# Designing a minibinder against an S1 motif domain

The target is the S1 motif domain of 4-hydroxy-3-methylbut-2-enyl diphosphate reductase from Fusobacterium nucleatum subsp. nucleatum.

Target sequence: GQIVDCVVTEVLDFGLAVDINTLKGFIHISEVSWKRLDKLSDNYKVGDKIKAVVVSLDEAKRNVKLSIK

Starting binder: SARRERIGRFAAAGFVFWFRDLAREAGLSLREYLQRSAGEAGSEALRLLYEELIARLDSLGSEDAIAEAFFQIYRRIIRRLNQ

The predicted pose of the binder on its target:
Amino acid sequence: GQIVDCVVTEVLDFGLAVDINTLKGFIHISEVSWKRLDKLSDNYKVGDKIKAVVVSLDEAKRNVKLSIK
Amino acid sequence: SARRERIGRFAAAGFVFWFRDLAREAGLSLREYLQRSAGEAGSEALRLLYEELIARLDSLGSEDAIAEAFFQIYRRIIRRLNQ
């Protein structure tokens, strides 16, 4: 549930890959906006700084599930 | 590039990590969730990805196998569509 600052590392059709300090995270496209977005690249670019809520942490895979909603 | 491939593979694993939870929240099986996602996909790349993953789902025995298949299918589709 905590809010973290992320930097977008890749914009993909199915979501955003981001960096959070030393960890990596992923934001599923359904968690980016309450509205359906056709192309994430129209709204985000590599290097963008965004705030996201931590949904869960997968320590074995070192992956953080994030939501912008 | 090799860096972009590493990030893409990481993102594919993240997507697979998400989609079981998303299916459960929707009240759907994993297969049903992927089928609906293919019908609602906003891009041809996503639609093709979901359809091919559905076709292979029964042969993929673990989340790691599903994530690897997801990445390889997406990468192939993107290469084809961008040529």

All structures and outcomes here are computed by a structural model, so they are plausible but untested by experiment.

## Helix 1 and the target's strands

What does Gly14Met/Trp18Ser do to the starting binder? Both positions lie in helix 1, and their original contacts are unknown because the model cannot place the starting design with confidence. The pair is predicted to improve binding greatly, and this variant becomes the running best. Binder Met14 lies against target Phe26, Asn63 and Lys65, while binder Ser18 grazes target His28 and Lys65. Methionine probably supplies packing and helix stability that glycine lacks, and serine may relieve crowding, but the trial does not separate their effects.

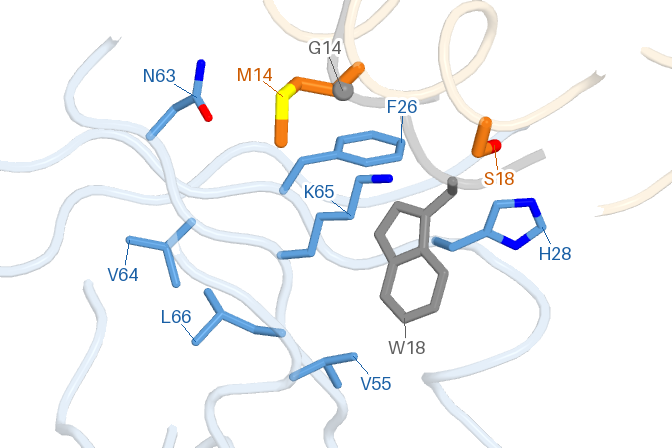
Gly14Met/Trp18Ser near target Phe26, His28, Asn63 and Lys65, with old side chains in gray, new ones in orange and target residues in blue. Dashes in these pictures mark polar contacts in a single prediction; the text counts only contacts that most of the models share.

How does Arg4Met/Phe10Leu, also in helix 1, compare with the running best? Binder Arg4 forms a salt bridge with target Glu10, and binder Phe10 rests on target Lys24, Gly25, Phe26 and Asn63. By the model, the variant is far less likely to bind, and it is set aside. No reliable placement emerges. Methionine cannot pair with an acid and leucine lacks a flat ring to cover the strands, so either loss could be responsible.

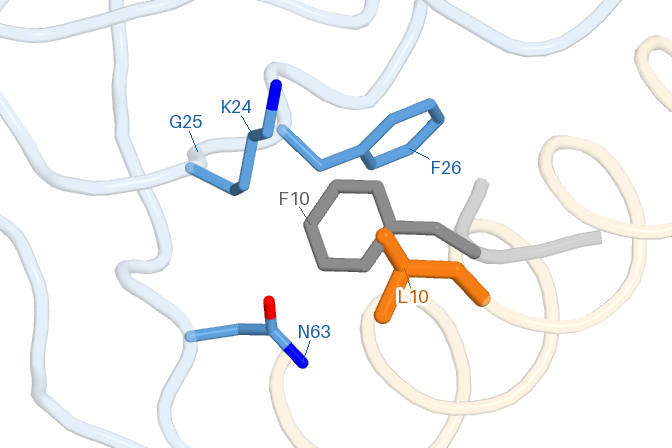
Phe10Leu beside target Lys24, Gly25, Phe26 and Asn63.

## The target's loops and aromatic patch

What follows from Glu40Gln/Leu46Ile? Binder Glu40, in helix 2, makes a hydrogen bond through its backbone to target Arg36, and binder Leu46, in helix 3, sits against target Asp13 and Phe14. The variant is far inferior by the score, so the running best stands. Its position on the target is uncertain. Glutamine keeps the same backbone, which casts some suspicion on isoleucine, whose branch near the main chain may disturb the helix or its packing.

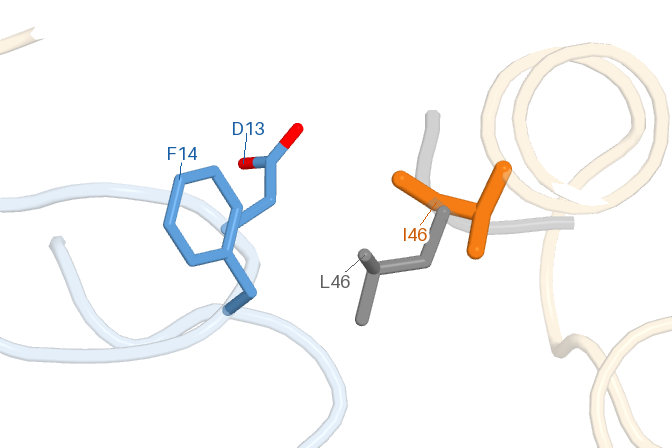
Leu46Ile beside target Asp13 and Phe14.

How does the binder respond to Ala12Trp/Glu40Ala? Its Ala12, in helix 1, just reaches target Phe14, and its Glu40 has the backbone bond to target Arg36. This variant is predicted to bind much more weakly and is dropped. The model finds no convincing complex. Tryptophan may be too bulky for the space beside the target's ring, although an effect of removing the glutamate cannot be excluded.

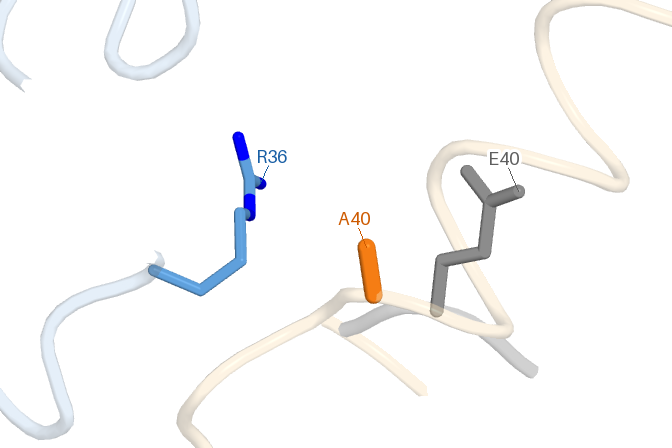
Glu40Ala beside target Arg36.

What happens with Phe10Tyr/Phe15Val in helix 1? Binder Phe10 covers target Lys24, Gly25, Phe26 and Asn63, while binder Phe15 nestles among the rings of target Phe14, Phe26 and His28. The replacements are predicted to impair binding severely, and both phenylalanines stay. The variant cannot be placed reliably. Tyrosine's hydroxyl may be costly to bury, or valine may be too short to reach across the aromatic patch.

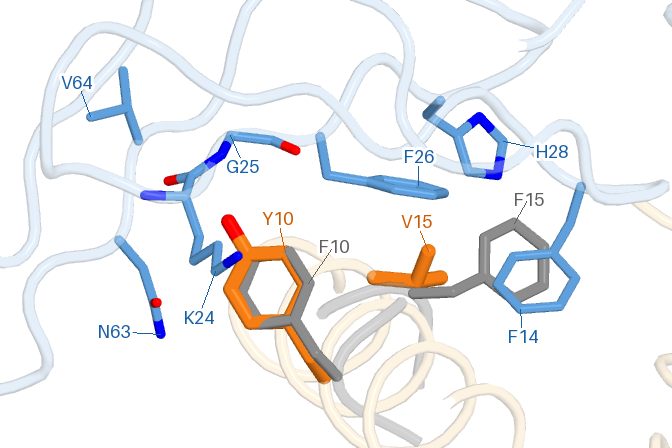
Phe10Tyr/Phe15Val with target Phe14, Lys24, Phe26, His28 and Asn63.

Where does Phe15Leu/Leu46Met rank? Binder Phe15 meets target Phe14, Phe26 and His28, and binder Leu46 meets target Asp13 and Phe14. By the score, the variant is far inferior to the running best, which is retained. No trustworthy arrangement of the two chains is found. Both new residues are hydrophobic, which suggests that shape matters here as well as oiliness.

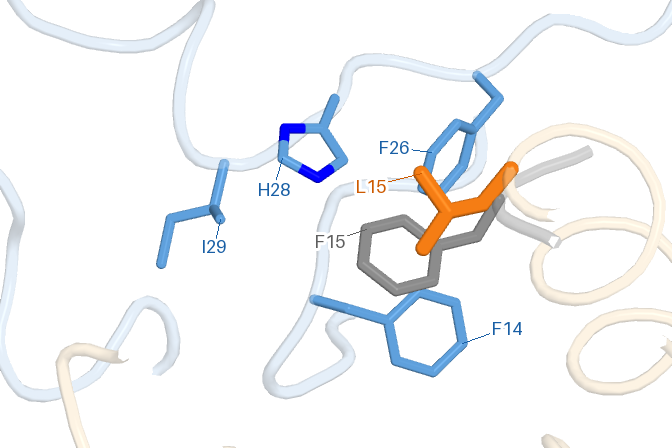
Phe15Leu among target Phe14, Phe26, His28 and Ile29.

What is the effect of Phe10Ile/Glu40Asp? The binder's Phe10 ring lies over target Lys24, Gly25, Phe26 and Asn63, and its Glu40 backbone bonds to target Arg36. Binding becomes far less likely, by the model, and neither replacement is kept. The new contacts cannot be read with confidence. Aspartate preserves the charge, whereas isoleucine gives up a broad face suited to lying over a glycine, so the missing ring is the likelier cause.

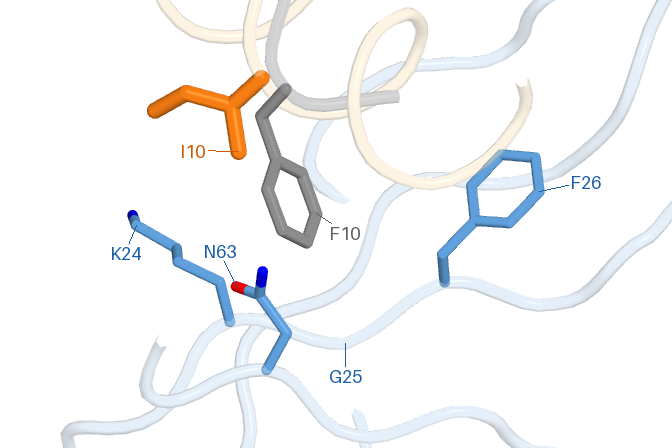
Phe10Ile beside target Lys24, Gly25, Phe26 and Asn63.

How does Phe15Leu/Leu46His fare? Binder Phe15 and Leu46 both touch target Phe14, the former also reaching target Phe26 and His28, and the latter target Asp13. Much weaker binding is predicted, leaving the running best unchanged. The model settles on no clear binding mode. Polar histidine may suit this site poorly, but both trials containing Phe15Leu end alike, which points toward the lost ring without proving it responsible.

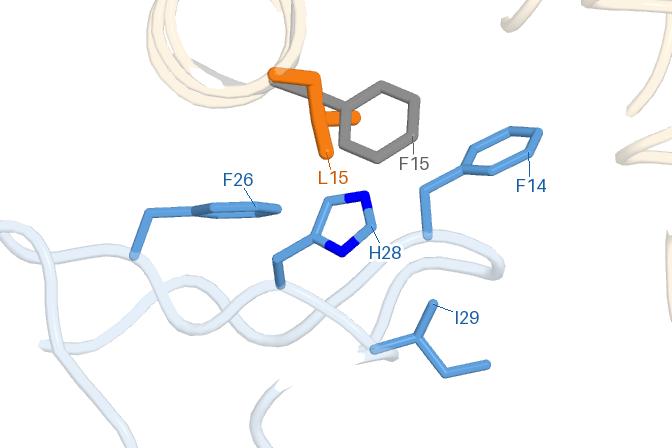
Phe15Leu with target Phe14, Phe26, His28 and Ile29.

## The edges of the interface

What comes of Phe17Ser/Glu51Ala? Neither binder Phe17, in helix 1, nor binder Glu51, in helix 3, touches the target consistently. The variant is predicted to bind more tightly and becomes the running best. Binder Ser17 now forms a hydrogen bond with target Lys65, while binder Ala51 still has no lasting contact. A small hydroxyl probably suits the lysine's charged tip better than a phenyl ring does, though alanine could also help by stabilizing its helix.

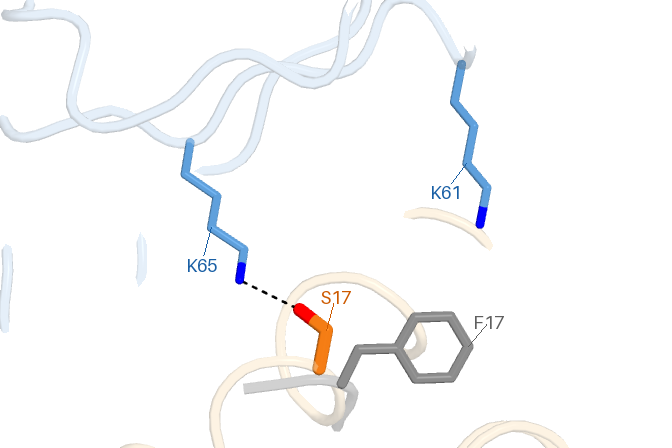
Phe17Ser near target Lys61 and Lys65.

What does Ala41Thr/Ser43Arg do in the loop between helices 2 and 3? Binder Ala41 brushes target Arg36, and binder Ser43 makes a hydrogen bond with target Asp13. The pair is predicted to impair binding greatly and is discarded. Binder Thr41 has no stable partner, while binder Arg43 bonds to the backbone of target Asp38 and lies along target Lys39. The bond to target Asp13 is gone, as is the one from binder Glu40 to target Arg36. The long arginine may shift the loop, with new contacts that fail to repay those lost.

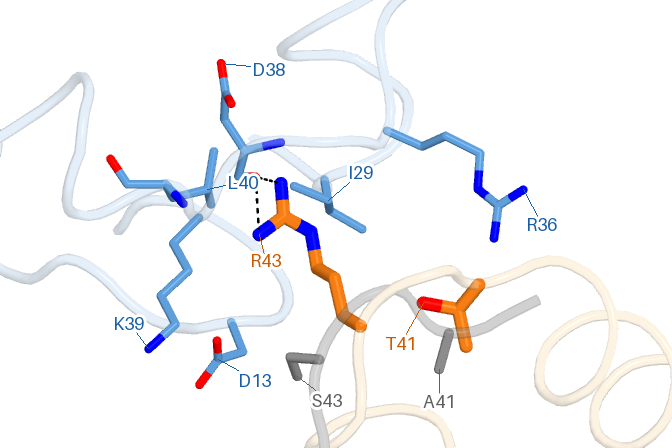
Ala41Thr/Ser43Arg near target Asp13, Arg36, Asp38 and Lys39.

## Helices 1 and 4 around target Phe14

How does Arg4Tyr/Phe15Asp change the prediction? Binder Arg4 pairs with the charge of target Glu10, and binder Phe15 contacts target Phe14, Phe26 and His28. The model rates this variant far less likely to bind, so it goes no further. It has no dependable placement. Tyrosine cannot keep the salt bridge, and aspartate would bring a charge into an aromatic patch, so both may contribute.

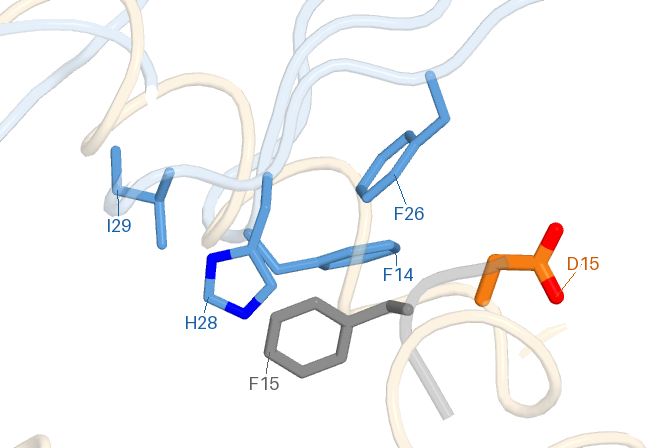
Phe15Asp, laid onto the earlier design's pose, with target Phe14, Phe26, His28 and Ile29.

What about Ala11Arg/Tyr74Leu? Binder Ala11 tucks against target Phe14 and Phe26. Binder Tyr74, in helix 4, lies along target Leu12, Asp13 and Phe14 and forms hydrogen bonds with that aspartate's backbone and side chain. The result is far inferior by the score, and the running best holds. The model cannot seat the variant with any certainty. Arginine probably overfills the alanine's space, and leucine has no hydroxyl for hydrogen bonding; either might be enough.

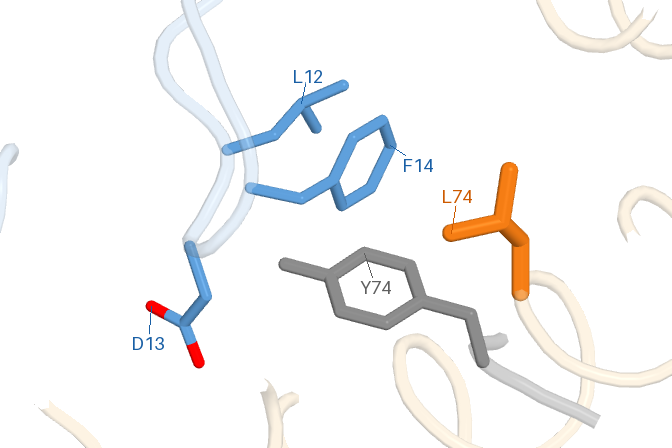
Tyr74Leu beside target Leu12, Asp13 and Phe14.

What results from Phe19Ser/Phe70Val? Binder Phe19, in helix 1, has no regular partner on the target, while binder Phe70, in helix 4, leans on target Phe14. These replacements are predicted to improve binding, and both enter the running best. Binder Ser19 forms a hydrogen bond with target His28, and binder Val70 still reaches target Phe14. Elsewhere, binder Ser18 settles against target His28, binder Asp21 gains a salt bridge with target Lys65, and binder Ala45 meets target Asp13, although binder Glu40 loses its bond to target Arg36. Together, the smaller side chains may let the helices sit closer to the target.

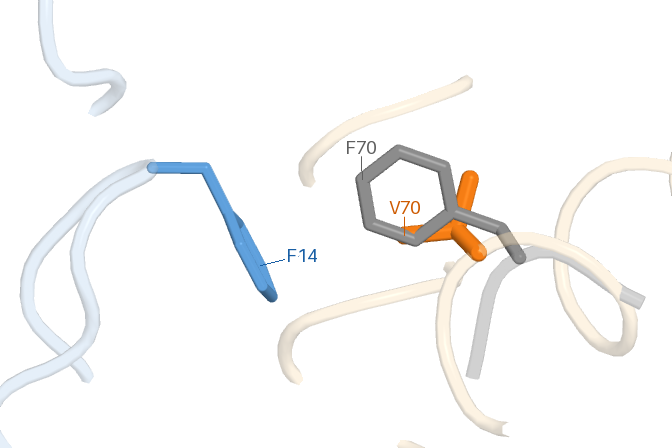
Phe70Val beside target Phe14.

## Around target His28 and Leu37

How does Ser18Ala/Leu30Phe compare? Binder Ser18 rests on target His28, and binder Leu30, in helix 2, makes no persistent target contact. Predicted binding is about the same, so the running best stays. Binder Ala18 touches target His28 and Lys65, while binder Phe30 finds no steady partner. Position 18 seems not to need a hydroxyl, and its small size may matter more.

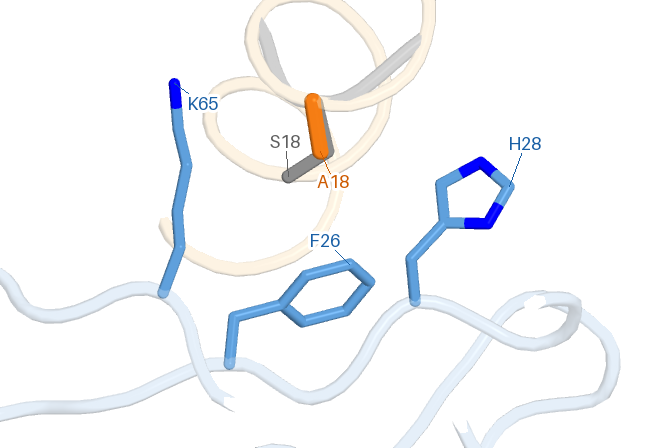
Ser18Ala near target Phe26, His28 and Lys65.

What does Glu40Lys/Leu49Phe bring? Binder Glu40 now only skims target Leu37, and binder Leu49, in helix 3, presses on target Phe14. The variant is roughly level by the score and is not adopted. Binder Lys40 lies against target Leu37 with a hydrogen bond between their backbones, and binder Phe49 keeps the contact with target Phe14. Binder Gly42 and Leu46 also engage target Leu37, and binder Tyr33 bonds to target Ser30. However, binder Ser43 loses its bond to target Asp13, and binder Leu46 leaves target Ile29. The gains and losses may cancel.

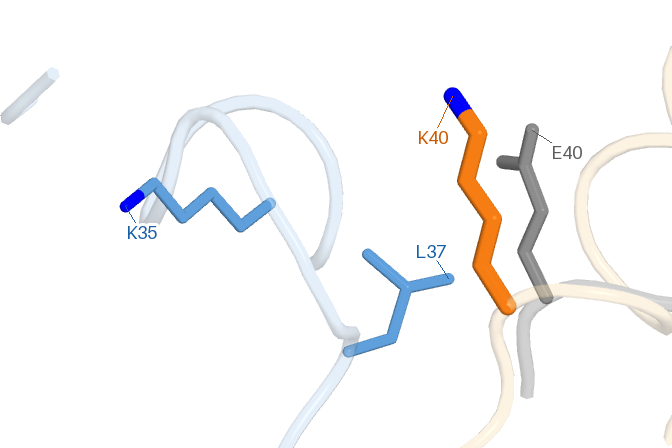
Glu40Lys near target Lys35 and Leu37.

Where does Glu40Asp/Leu46Phe leave the design? Binder Glu40 lightly touches target Leu37, while binder Leu46 fits against target Asp13, Phe14 and Ile29. By the model, the variant is about as likely to bind as the running best, which is kept. Binder Asp40 grazes target Arg36 and Leu37, and binder Phe46 contacts target Asp13 and Ile29 but not Phe14. Binder Ala11 reaches target Leu12, and binder Gly42 and Ser43 form backbone hydrogen bonds with target Leu37 and Asp38, respectively. The loop appears to adjust, perhaps offsetting the lost contact.

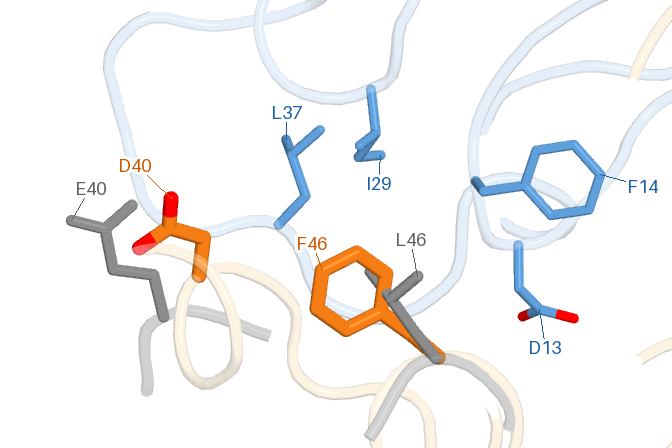
Glu40Asp/Leu46Phe with target Asp13, Phe14, Ile29 and Leu37.

## The whole interface

The best design overall carries Gly14Met/Phe17Ser/Trp18Ser/Phe19Ser/Glu51Ala/Phe70Val. It is far superior to the start by the score, and its interface is modelled with confidence.

Its sequence: SARRERIGRFAAAMFVSSSRDLAREAGLSLREYLQRSAGEAGSEALRLLYAELIARLDSLGSEDAIAEAVFQIYRRIIRRLNQ

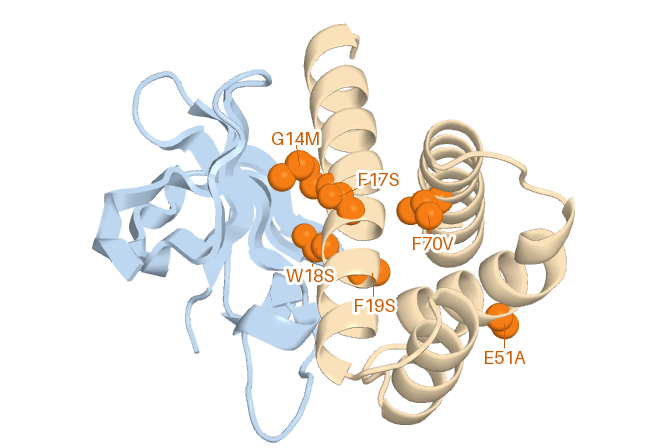
The whole final complex, with the target in pale blue, the binder in pale orange and side chains that differ from the start as orange spheres.

The predictions favor a closely fitted hydrophobic face over target Phe14 and Phe26. Binder helix 1 supplies aromatic rings at Phe10 and Phe15, a small Ala11 and a flexible Met14. Binder Leu46, Leu49 and Val70 add nonpolar packing around target Phe14, and phenylalanine appears tolerable at 46 or 49.

Around this face, the model prefers matched polar partners. Binder Tyr74 and Ser43 offer hydroxyls to target Asp13, while binder Arg4 pairs with target Glu10. Binder Ser17 and Asp21 engage target Lys65, and binder Ser19 bonds to target His28, with a small serine or alanine beside it at 18. Binder positions 30 and 40 look permissive in the best design.

The changes to avoid, by these predictions, are replacing the binder's Phe10, Phe15 or Tyr74, removing the charge of its Arg4, and putting bulky residues at its positions 11, 12, 18 or 43. Isoleucine at binder position 46 is also suspect. Each of these cautions rests on paired replacements, so the share of any single position remains an inference.